The target was a YkgJ family cysteine cluster protein from the DPANN group, or possibly one domain of it: MRHIPSGLCQLGWISCFGCCGHNFKDKETIAKAITKNTLEFHHHRRNNKSLVEFMNRHKDLRLAGICRNLVYDHKNGSIFCPLHPEQNKGKDHRIDHHYCDILHVCKTAFFYDLWDDKMKKDFIGFLRGKKKEGRLDWHSYSVGMANDSLLEEFEGLKWD

The starting design was a 72-residue minibinder: GDDGDDDDEDDEEKEELEEAFISKLKERAKWFLEFIQDDDDLTEEDREELIEYFLEYLVERIAYFLKLMERF

Structure prediction before any mutation:
């Protein structure tokens, strides 16, 4: 069983952190928080600190509304969690993180897994269209998944 | 053993996690019912397949939650 939602989190051309926070601040404030998390992550790695030491480096759960463990992958242009099993040869370190609601899945991802292949493709096309028109970026994708606005917009279009 | 008083604090945390988990399952059940009730294009066969999928979803989530609770 996957403990993080569907392929919607890492689409290859955009990534989502909507399940990894709430009360999200604006794009610039979150970008600074992710940058800070990323620098702290690299510092821990360079100094041979464990993942447990990294995830417990702060007592507060979030900065700017996002999880303290979200980091940026400059090579692939994505935002990810280094505790995720995909980053750890299948081992899920989020289980050891007391503040992570590992069983949480957003409503849009829940519905996506229930949709047939045509509807899944229509939703991905909807997202790509928004990005092509400049109406979707990493911040608005994550916020729109977390607050259900993308689901509501997509369902309102009633794709043929 | 002699850990009865410490067990009382674990019992309270255990109960809180169980309540949160049940609340989350109820929310997901409401989403599932919304999904199958709002789509008039679903055939009876489609609904049966979706119900089976959702039951498997519940079993997997419960199994994982029980695994997490082994720490108590």
């Amino acid at each position: 069983m996957r403990h993080i939602p569907s392929g919607l989190c890492q689409l290859g051309w955009i990534s989502c952190f909507g399940c990894c926070g709430h009360n999200f601040k604006d794009k610039e404030t979150i970008a600074k928080a992710i940058t800070k998390n990323t620098l702290e992550f690299h510092h821990h790695r360079r100094n041979n600190k464990s993942l447990v030491e990294f995830m417990n480096r702060h007592k507060d759960l979030r900065l700017a509304g996002i999880c303290r463990n979200l980091v940026y992958d400059h090579k692939n242009g994505s935002i990810f969690c280094p505790l995720h099993p995909e980053q750890n040869k299948g081992k899920d370190h989020r289980i050891d993180h007391h503040y992570c609601d590992i069983l949480h899945v957003c409503k849009t991802a829940f519905f996506y897994d229930l949709w047939d292949d045509k509807m899944k493709k229509d939703f991905i096309g909807f997202l790509r269209g928004k990005k092509k028109e400049g109406r979707l970026d990493w911040h608005s994708y994550s916020v729109g998944m977390a607050n259900d606005s993308l689901l509501e917009e997509f369902e309102g279009l009633k794709w043929d | 053993g002699d850990d009865g008083d410490d067990d009382d604090e674990d019992d309270e945390e255990k109960e809180e996690l169980e309540e949160a988990f049940i609340s989350k399952l109820k929310e997901r059940a409401k989403w599932f019912l919304e999904f199958i009730q709002d789509d008039d294009d679903l055939t009876e066969e489609d609904r049966e397949e979706l119900i089976e999928y959702f039951l498997e979803y519940l079993v997997e989530r419960i199994a994982y939650f029980l695994k997490l609770m082994e720490r108590f």

The site comprised the target's N-terminus, a stretch from Ile95 through a loop bearing Ile102 and Leu103, and a helical surface formed by Lys107, Phe110, Phe111 and Leu114. Two binder helices covered this largely hydrophobic patch, with salt bridges from binder Lys24 to target Asp101 and from binder Glu34 to target Lys107. All structures and outcomes came from a predictive model, and none was measured in the laboratory. Each variant was made from the best design so far, called the template.

W31F, in the binder's first helix, made binding far less likely by the model. Trp31 had rested against target Cys106, Lys107 and Phe110, whereas the variant could not be placed reliably. Phenylalanine is aromatic but smaller, so the broad indole ring may have been needed to span these residues.

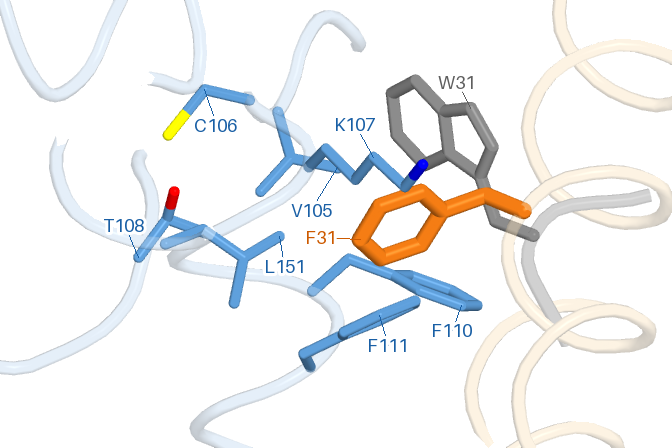
W31F overlaid on the template's pose near target Cys106, Lys107 and Phe110, with the old side chain gray, the new one orange and target residues blue. Here and below, any dashes link polar atoms that lie close in one sampled model; the discussion ignores those that don't recur across predictions.

E34R+L50V+Y64K was also judged far less likely to bind. In the template, Glu34 paired with target Lys107, Leu50 touched target Leu114, and Tyr64 lay among target Met1, His3, Ile95, Ile102 and Leu103. No dependable pose emerged. Charge repulsion at 34, shorter reach at 50 or a charge in nonpolar surroundings at 64 could each have contributed.

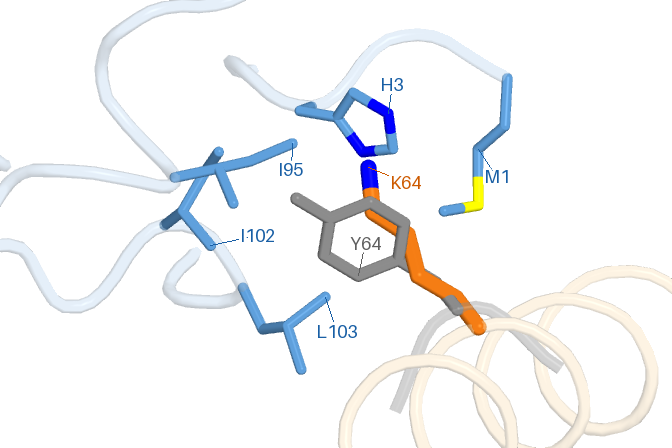
Y64K overlaid on the template's pose among target Met1, His3, Ile95, Ile102 and Leu103.

With E60Q+Y64F, both in the second helix, the predicted chance of binding fell sharply. Binder Glu60 and Tyr64 had both touched target Met1, and the variant had no trustworthy placement. The old contacts did not explain why losing only a charge and a hydroxyl cost so much.

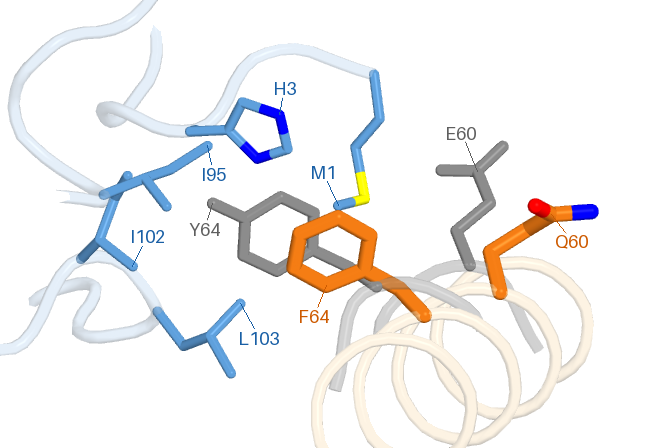
E60Q+Y64F overlaid on the template's pose beside target Met1, His3, Ile95, Ile102 and Leu103.

L50K+Y64L was more likely to bind, by the model, and became the template. Binder Lys50 still lay against target Leu114 and added a hydrogen bond to its backbone, as lysine's hydrocarbon stem and amino tip allow. Binder Leu64 gave up target Met1 and His3 but kept Ile95, Ile102 and Leu103, natural partners for an aliphatic side chain. Binder Arg28 lost its hydrogen bond to target His104. Neither change could be credited alone.

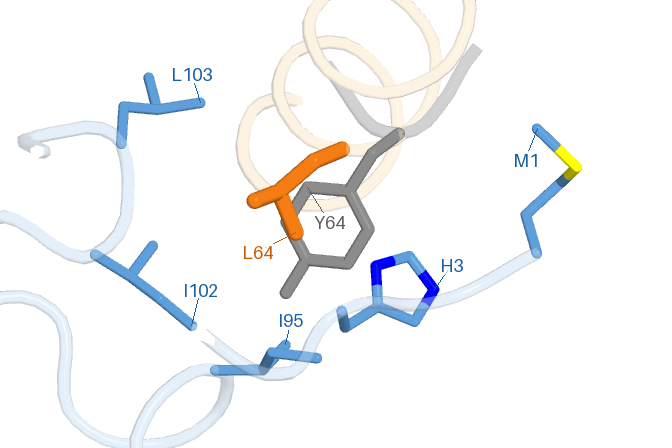
Y64L beside target Met1, His3, Ile95, Ile102 and Leu103.

The model rated W31I+R71S much less likely to bind. The changes removed the indole next to target Lys107 and Phe110 and the arginine resting on target His98, leaving no reliable pose. Together with W31F, this suggested that position 31 needed a large ring, although Ser71 may have shared the blame.

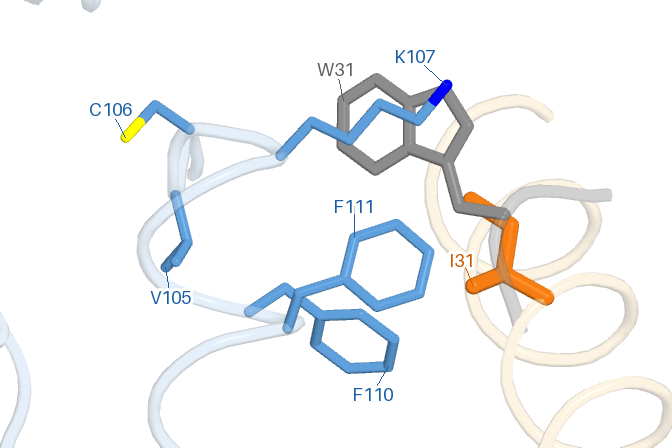
W31I near target Val105, Cys106, Lys107, Phe110 and Phe111.

F32M+L64Q+K67E greatly lowered the modelled likelihood of binding. Binder Met32 preserved the contacts with target Phe110 and Leu114, but Gln64 retained only target Leu103, and Glu67 lost the lysine's contact with target Ile95. Binder Leu68 also left target Ile102 and Leu103, and Arg71 left target His98. Added polarity facing a hydrophobic cluster may have loosened this end of the second helix.

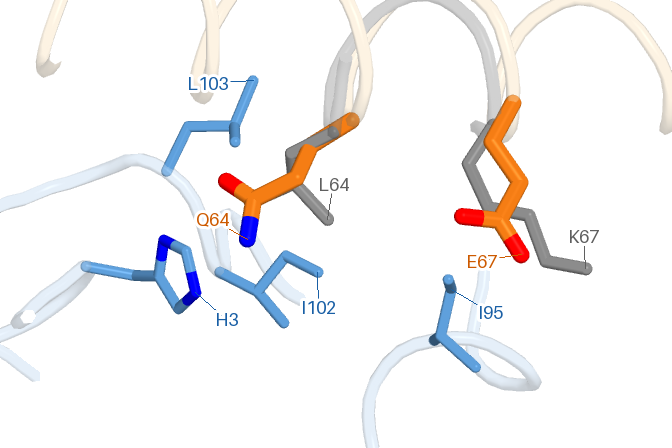
L64Q+K67E near target His3, Ile95, Ile102 and Leu103.

For F35V+D41K+E60F, binding was predicted to be far less likely. Binder Phe35 had covered target Phe111, Leu114 and Trp115, Glu60 had touched target Met1, and Asp41, in a binder loop, had no stable partner. Valine may have been too short to replace the ring, but without a credible pose the cause remained uncertain.

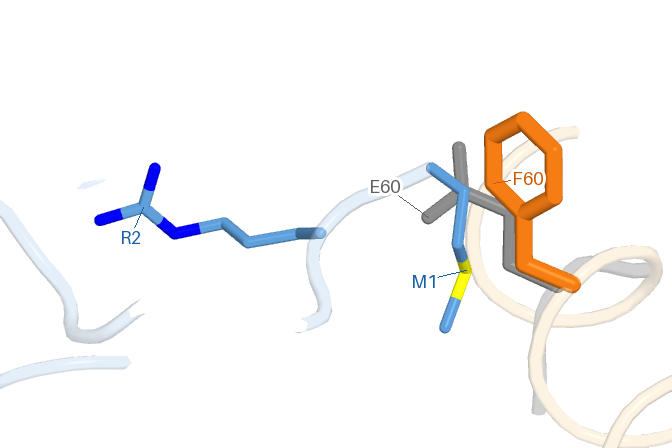
E60F beside target Met1 and Arg2.

F54W+R61M came out of the model much less likely to bind. The binder adopted a different pose, in which position 54 moved from target Phe110 to Leu103. Binder Arg61 had only grazed target Ile102 and Leu103, whereas Met61 met target Lys107, Phe110 and Phe111. The extra hydrophobic surface may have encouraged a competing arrangement.

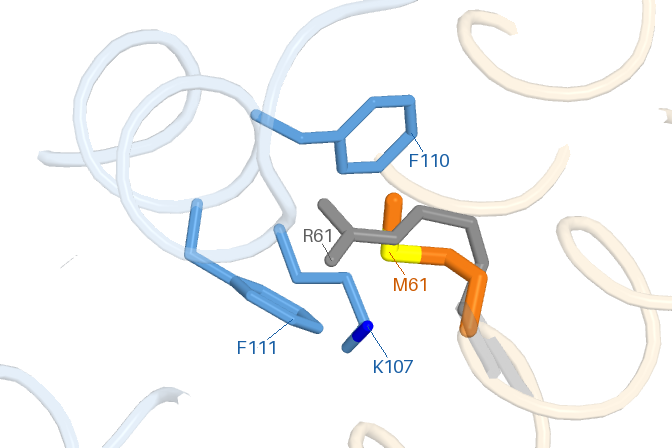
R61M near target Lys107, Phe110 and Phe111, with the template overlaid on the variant's pose.

F35Y+K50I sharply reduced the computed chance of binding. Binder Tyr35 kept the phenylalanine's partners, and Trp31 gained target Phe111. However, binder Ile50 lost the backbone hydrogen bond to target Leu114 and scarcely reached that residue, while Phe32 lost touch with it. Poorer coverage of Leu114 or a hydroxyl in nonpolar surroundings could have been responsible.

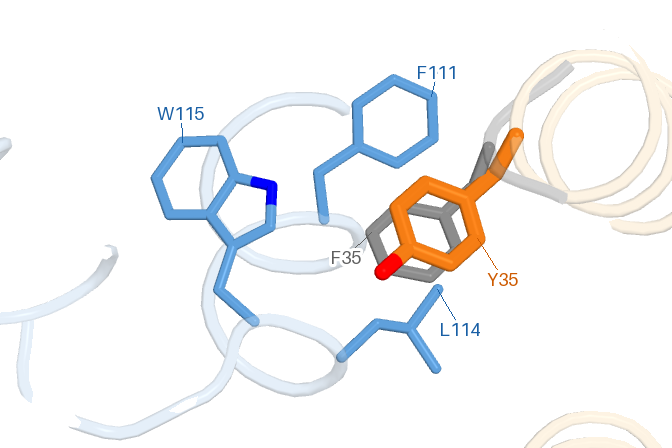
F35Y against target Phe111, Leu114 and Trp115.

L68R left the design about as likely to bind, by the model, and was not kept. Binder Leu68 had nestled against target Ile95, Ile102 and Leu103, while Arg68 instead hydrogen bonded to the backbone of target His97 and Cys100. Binder Arg28 also regained its bond to target His104. The polar gains apparently offset the lost packing.

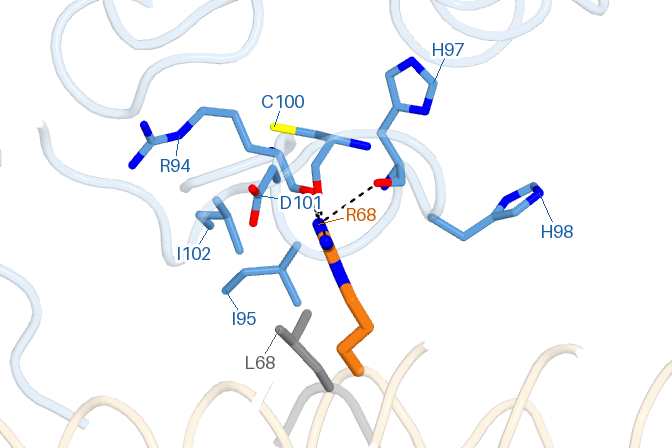
L68R among target Ile95, His97, His98, Cys100 and Ile102.

A20N+Y57F+L68R raised the predicted likelihood of binding and became the template. Binder Asn20 brushed target Asp101, where alanine had made no lasting contact. Binder Phe57 kept target Phe110 and added Val105, a nonpolar setting suited to a ring without a hydroxyl. Arg68 bonded to the backbone of target His97, His98 and Cys100. Hydrogen bonds also formed from binder Lys24 and Arg28 to target His104, and from binder Tyr53 to target Asp113. Since L68R alone had been neutral, the gain presumably required at least one of its companions.

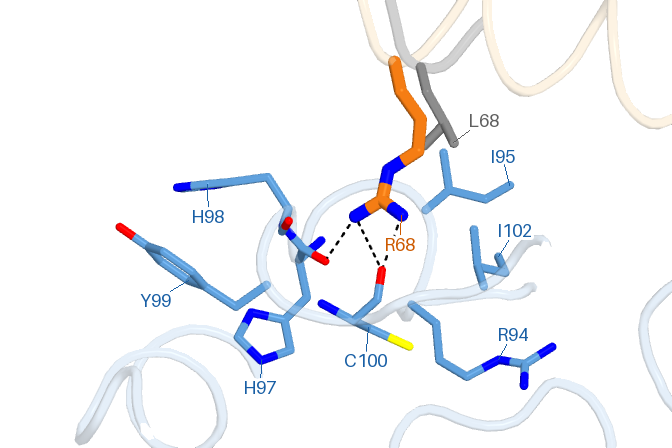
L68R beside target Arg94, Ile95, His97, His98 and Cys100.

E60Q made no appreciable difference to the modelled chance of binding and was set aside. Binder Glu60 had by now shifted onto target Ile4, and Gln60 only skimmed target Arg2. This tolerance cast suspicion on Y64F in the earlier pair, though the template had since changed.

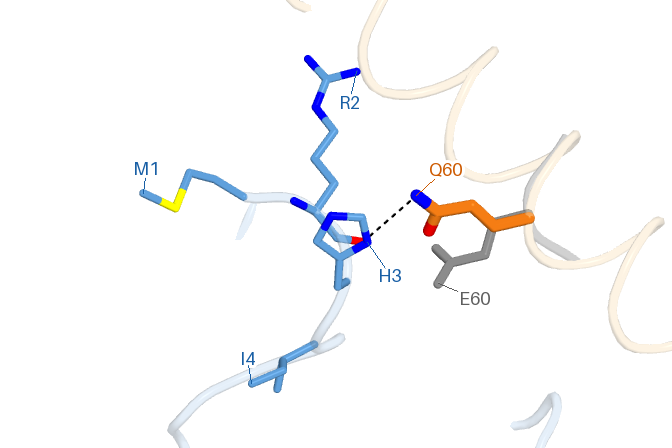
E60Q near target Met1, Arg2, His3 and Ile4.

F35S was less likely to bind, according to the model. Binder Ser35 hardly reached target Phe111 and Leu114 and lost Trp115, while binder Arg68 lost its bond to target His97. A small polar residue probably left the hydrophobic patch underfilled, even though binder Trp31 picked up Phe111.

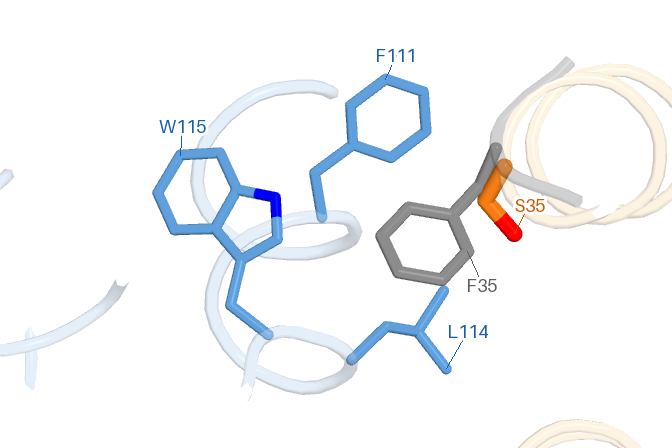
F35S facing target Phe111, Leu114 and Trp115.

Predicted binding also became less likely with W31Y+Y53M+E56L. Binder Tyr31 kept target Lys107 and Phe110 but exchanged Cys106 for Phe111. Binder Met53 retained target Leu114 but lacked the hydroxyl to bond with target Asp113, and position 56 had no stable partner before or after. Either aromatic replacement could have explained the decline.

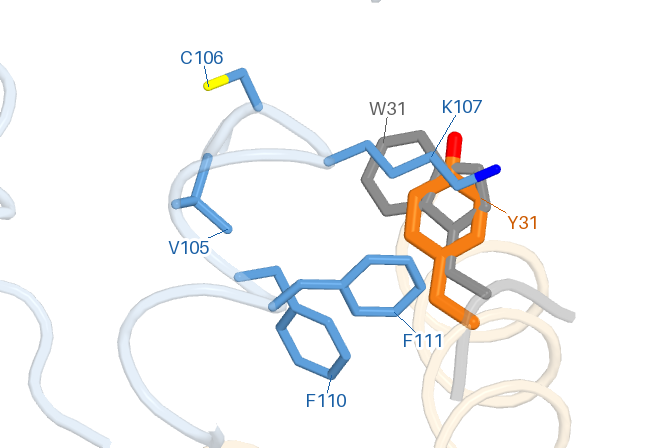
W31Y among target Val105, Cys106, Lys107, Phe110 and Phe111.

K24L+E34Y was, by the model, about as likely to bind as the template, which stayed in place. The salt bridges to target Asp101 and Lys107 disappeared. Binder Leu24 settled on target Leu103, Tyr34 found no lasting partner, and binder Glu60 and Arg68 gained bonds to the backbone of target Ile4 and Ile95, respectively. The bridges may have contributed little, or the new contacts compensated.

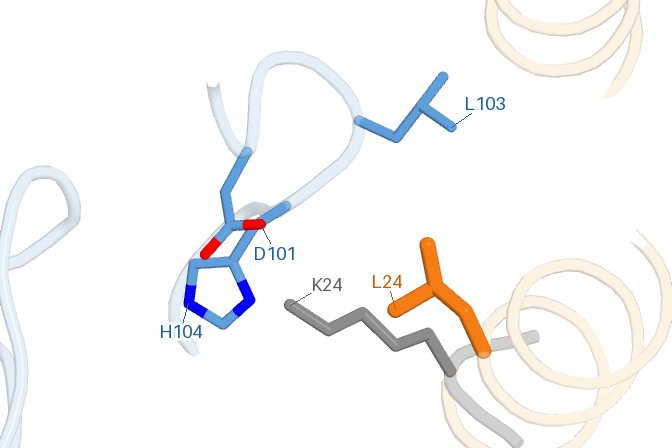
K24L beside target Asp101, Leu103 and His104.

K24R+F57L+R71N made binding far less likely in the prediction. Binder Arg24 preserved the links to target Asp101 and His104, but Leu57 lost target Val105 and Phe110, and Asn71 only grazed target His98. Binder Arg61 and Leu64 also lost their respective hydrogen bond and packing with target Leu103. The smaller side chains at 57 and 71 were the likelier causes, though neither was tested alone.

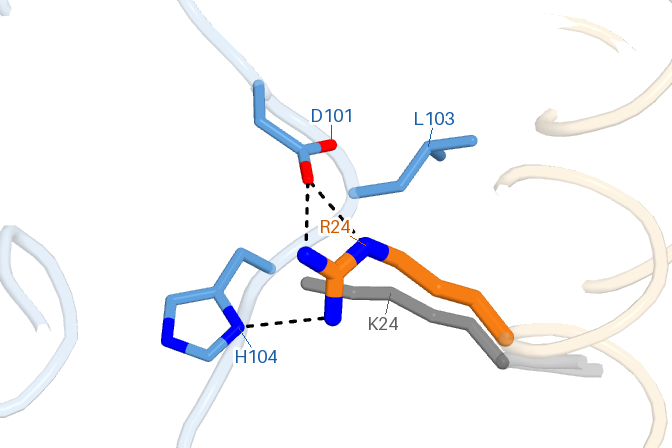
K24R beside target Asp101, Leu103 and His104.

After F54W+E60D, the computed likelihood of binding was essentially unchanged, and the template was retained. Binder Trp54 met target Phe110 as phenylalanine had, while position 60 moved from target Ile4 to Arg2. The larger ring thus seemed tolerable, hinting that the earlier change of pose had depended on R61M.

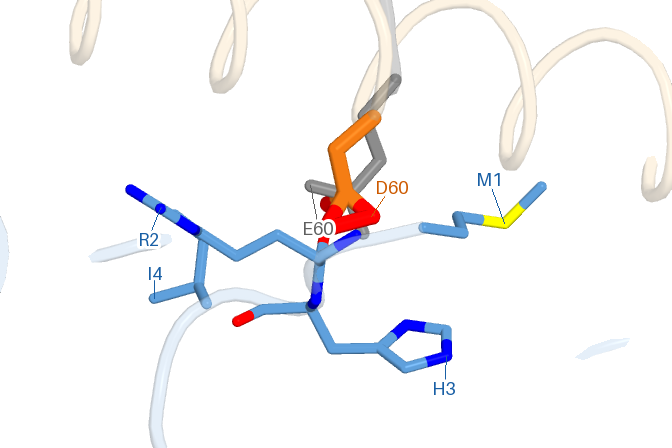
E60D near target Met1, Arg2, His3 and Ile4.

R28Y was more likely to bind, by the model, and was adopted. Binder Arg28 had hydrogen bonded to target His104 and the Val105 backbone while leaning on Val105 and Phe110. Tyr28 bonded instead to the backbone of target Leu103. Binder Lys24 gained packing with target Leu103 and His104, as did Trp31 with target Val105, although Phe35 lost target Trp115 and Tyr53 its bond to target Asp113. The more rigid tyrosine may have seated the first helix better against the target loop.

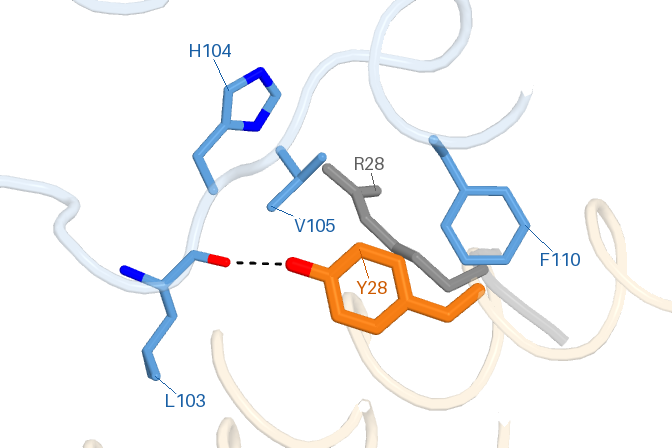
R28Y among target Leu103, His104, Val105 and Phe110.

The best design overall carried A20N+R28Y+L50K+Y57F+Y64L+L68R and was predicted to be far more likely to bind than the starting design. Its sequence was: GDDGDDDDEDDEEKEELEENFISKLKEYAKWFLEFIQDDDDLTEEDREEKIEYFLEFLVERIALFLKRMERF

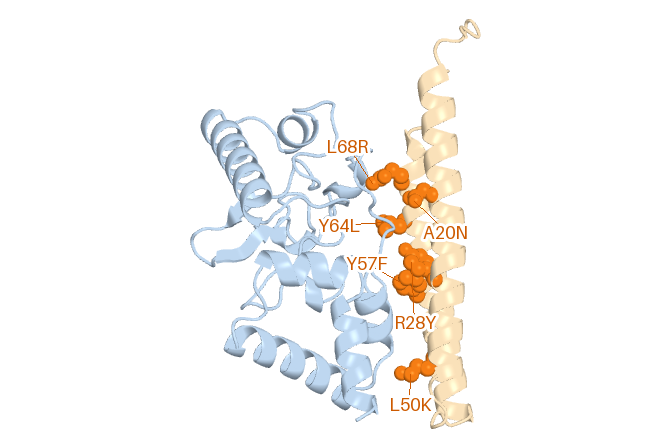
The whole final complex, with the target pale blue, the binder pale orange and side chains that differ from the start as orange spheres.

Against this target, the predictions favored an aromatic core covering the surface from Val105 to Leu114, with binder tryptophan at 31, phenylalanine at 32, 35 and 57, and either ring at 54. They favored leucine at 64 against target Ile95, Ile102 and Leu103. Around this core, the preferred design offered hydrogen bond donors to the target backbone: Tyr28 to Leu103, Lys50 to Leu114 and Arg68 to the stretch from Arg94 to Cys100. Of the retained changes, only R28Y was shown to help alone. Position 60 accepted similar polar residues, and the salt bridges at 24 and 34 appeared replaceable. The predictions argued against smaller side chains at 31 and 35 and, less certainly because the changes came in groups, against lysine, glutamine or phenylalanine at 64, valine or isoleucine at 50, leucine at 57, methionine at 61 and shortening Arg71.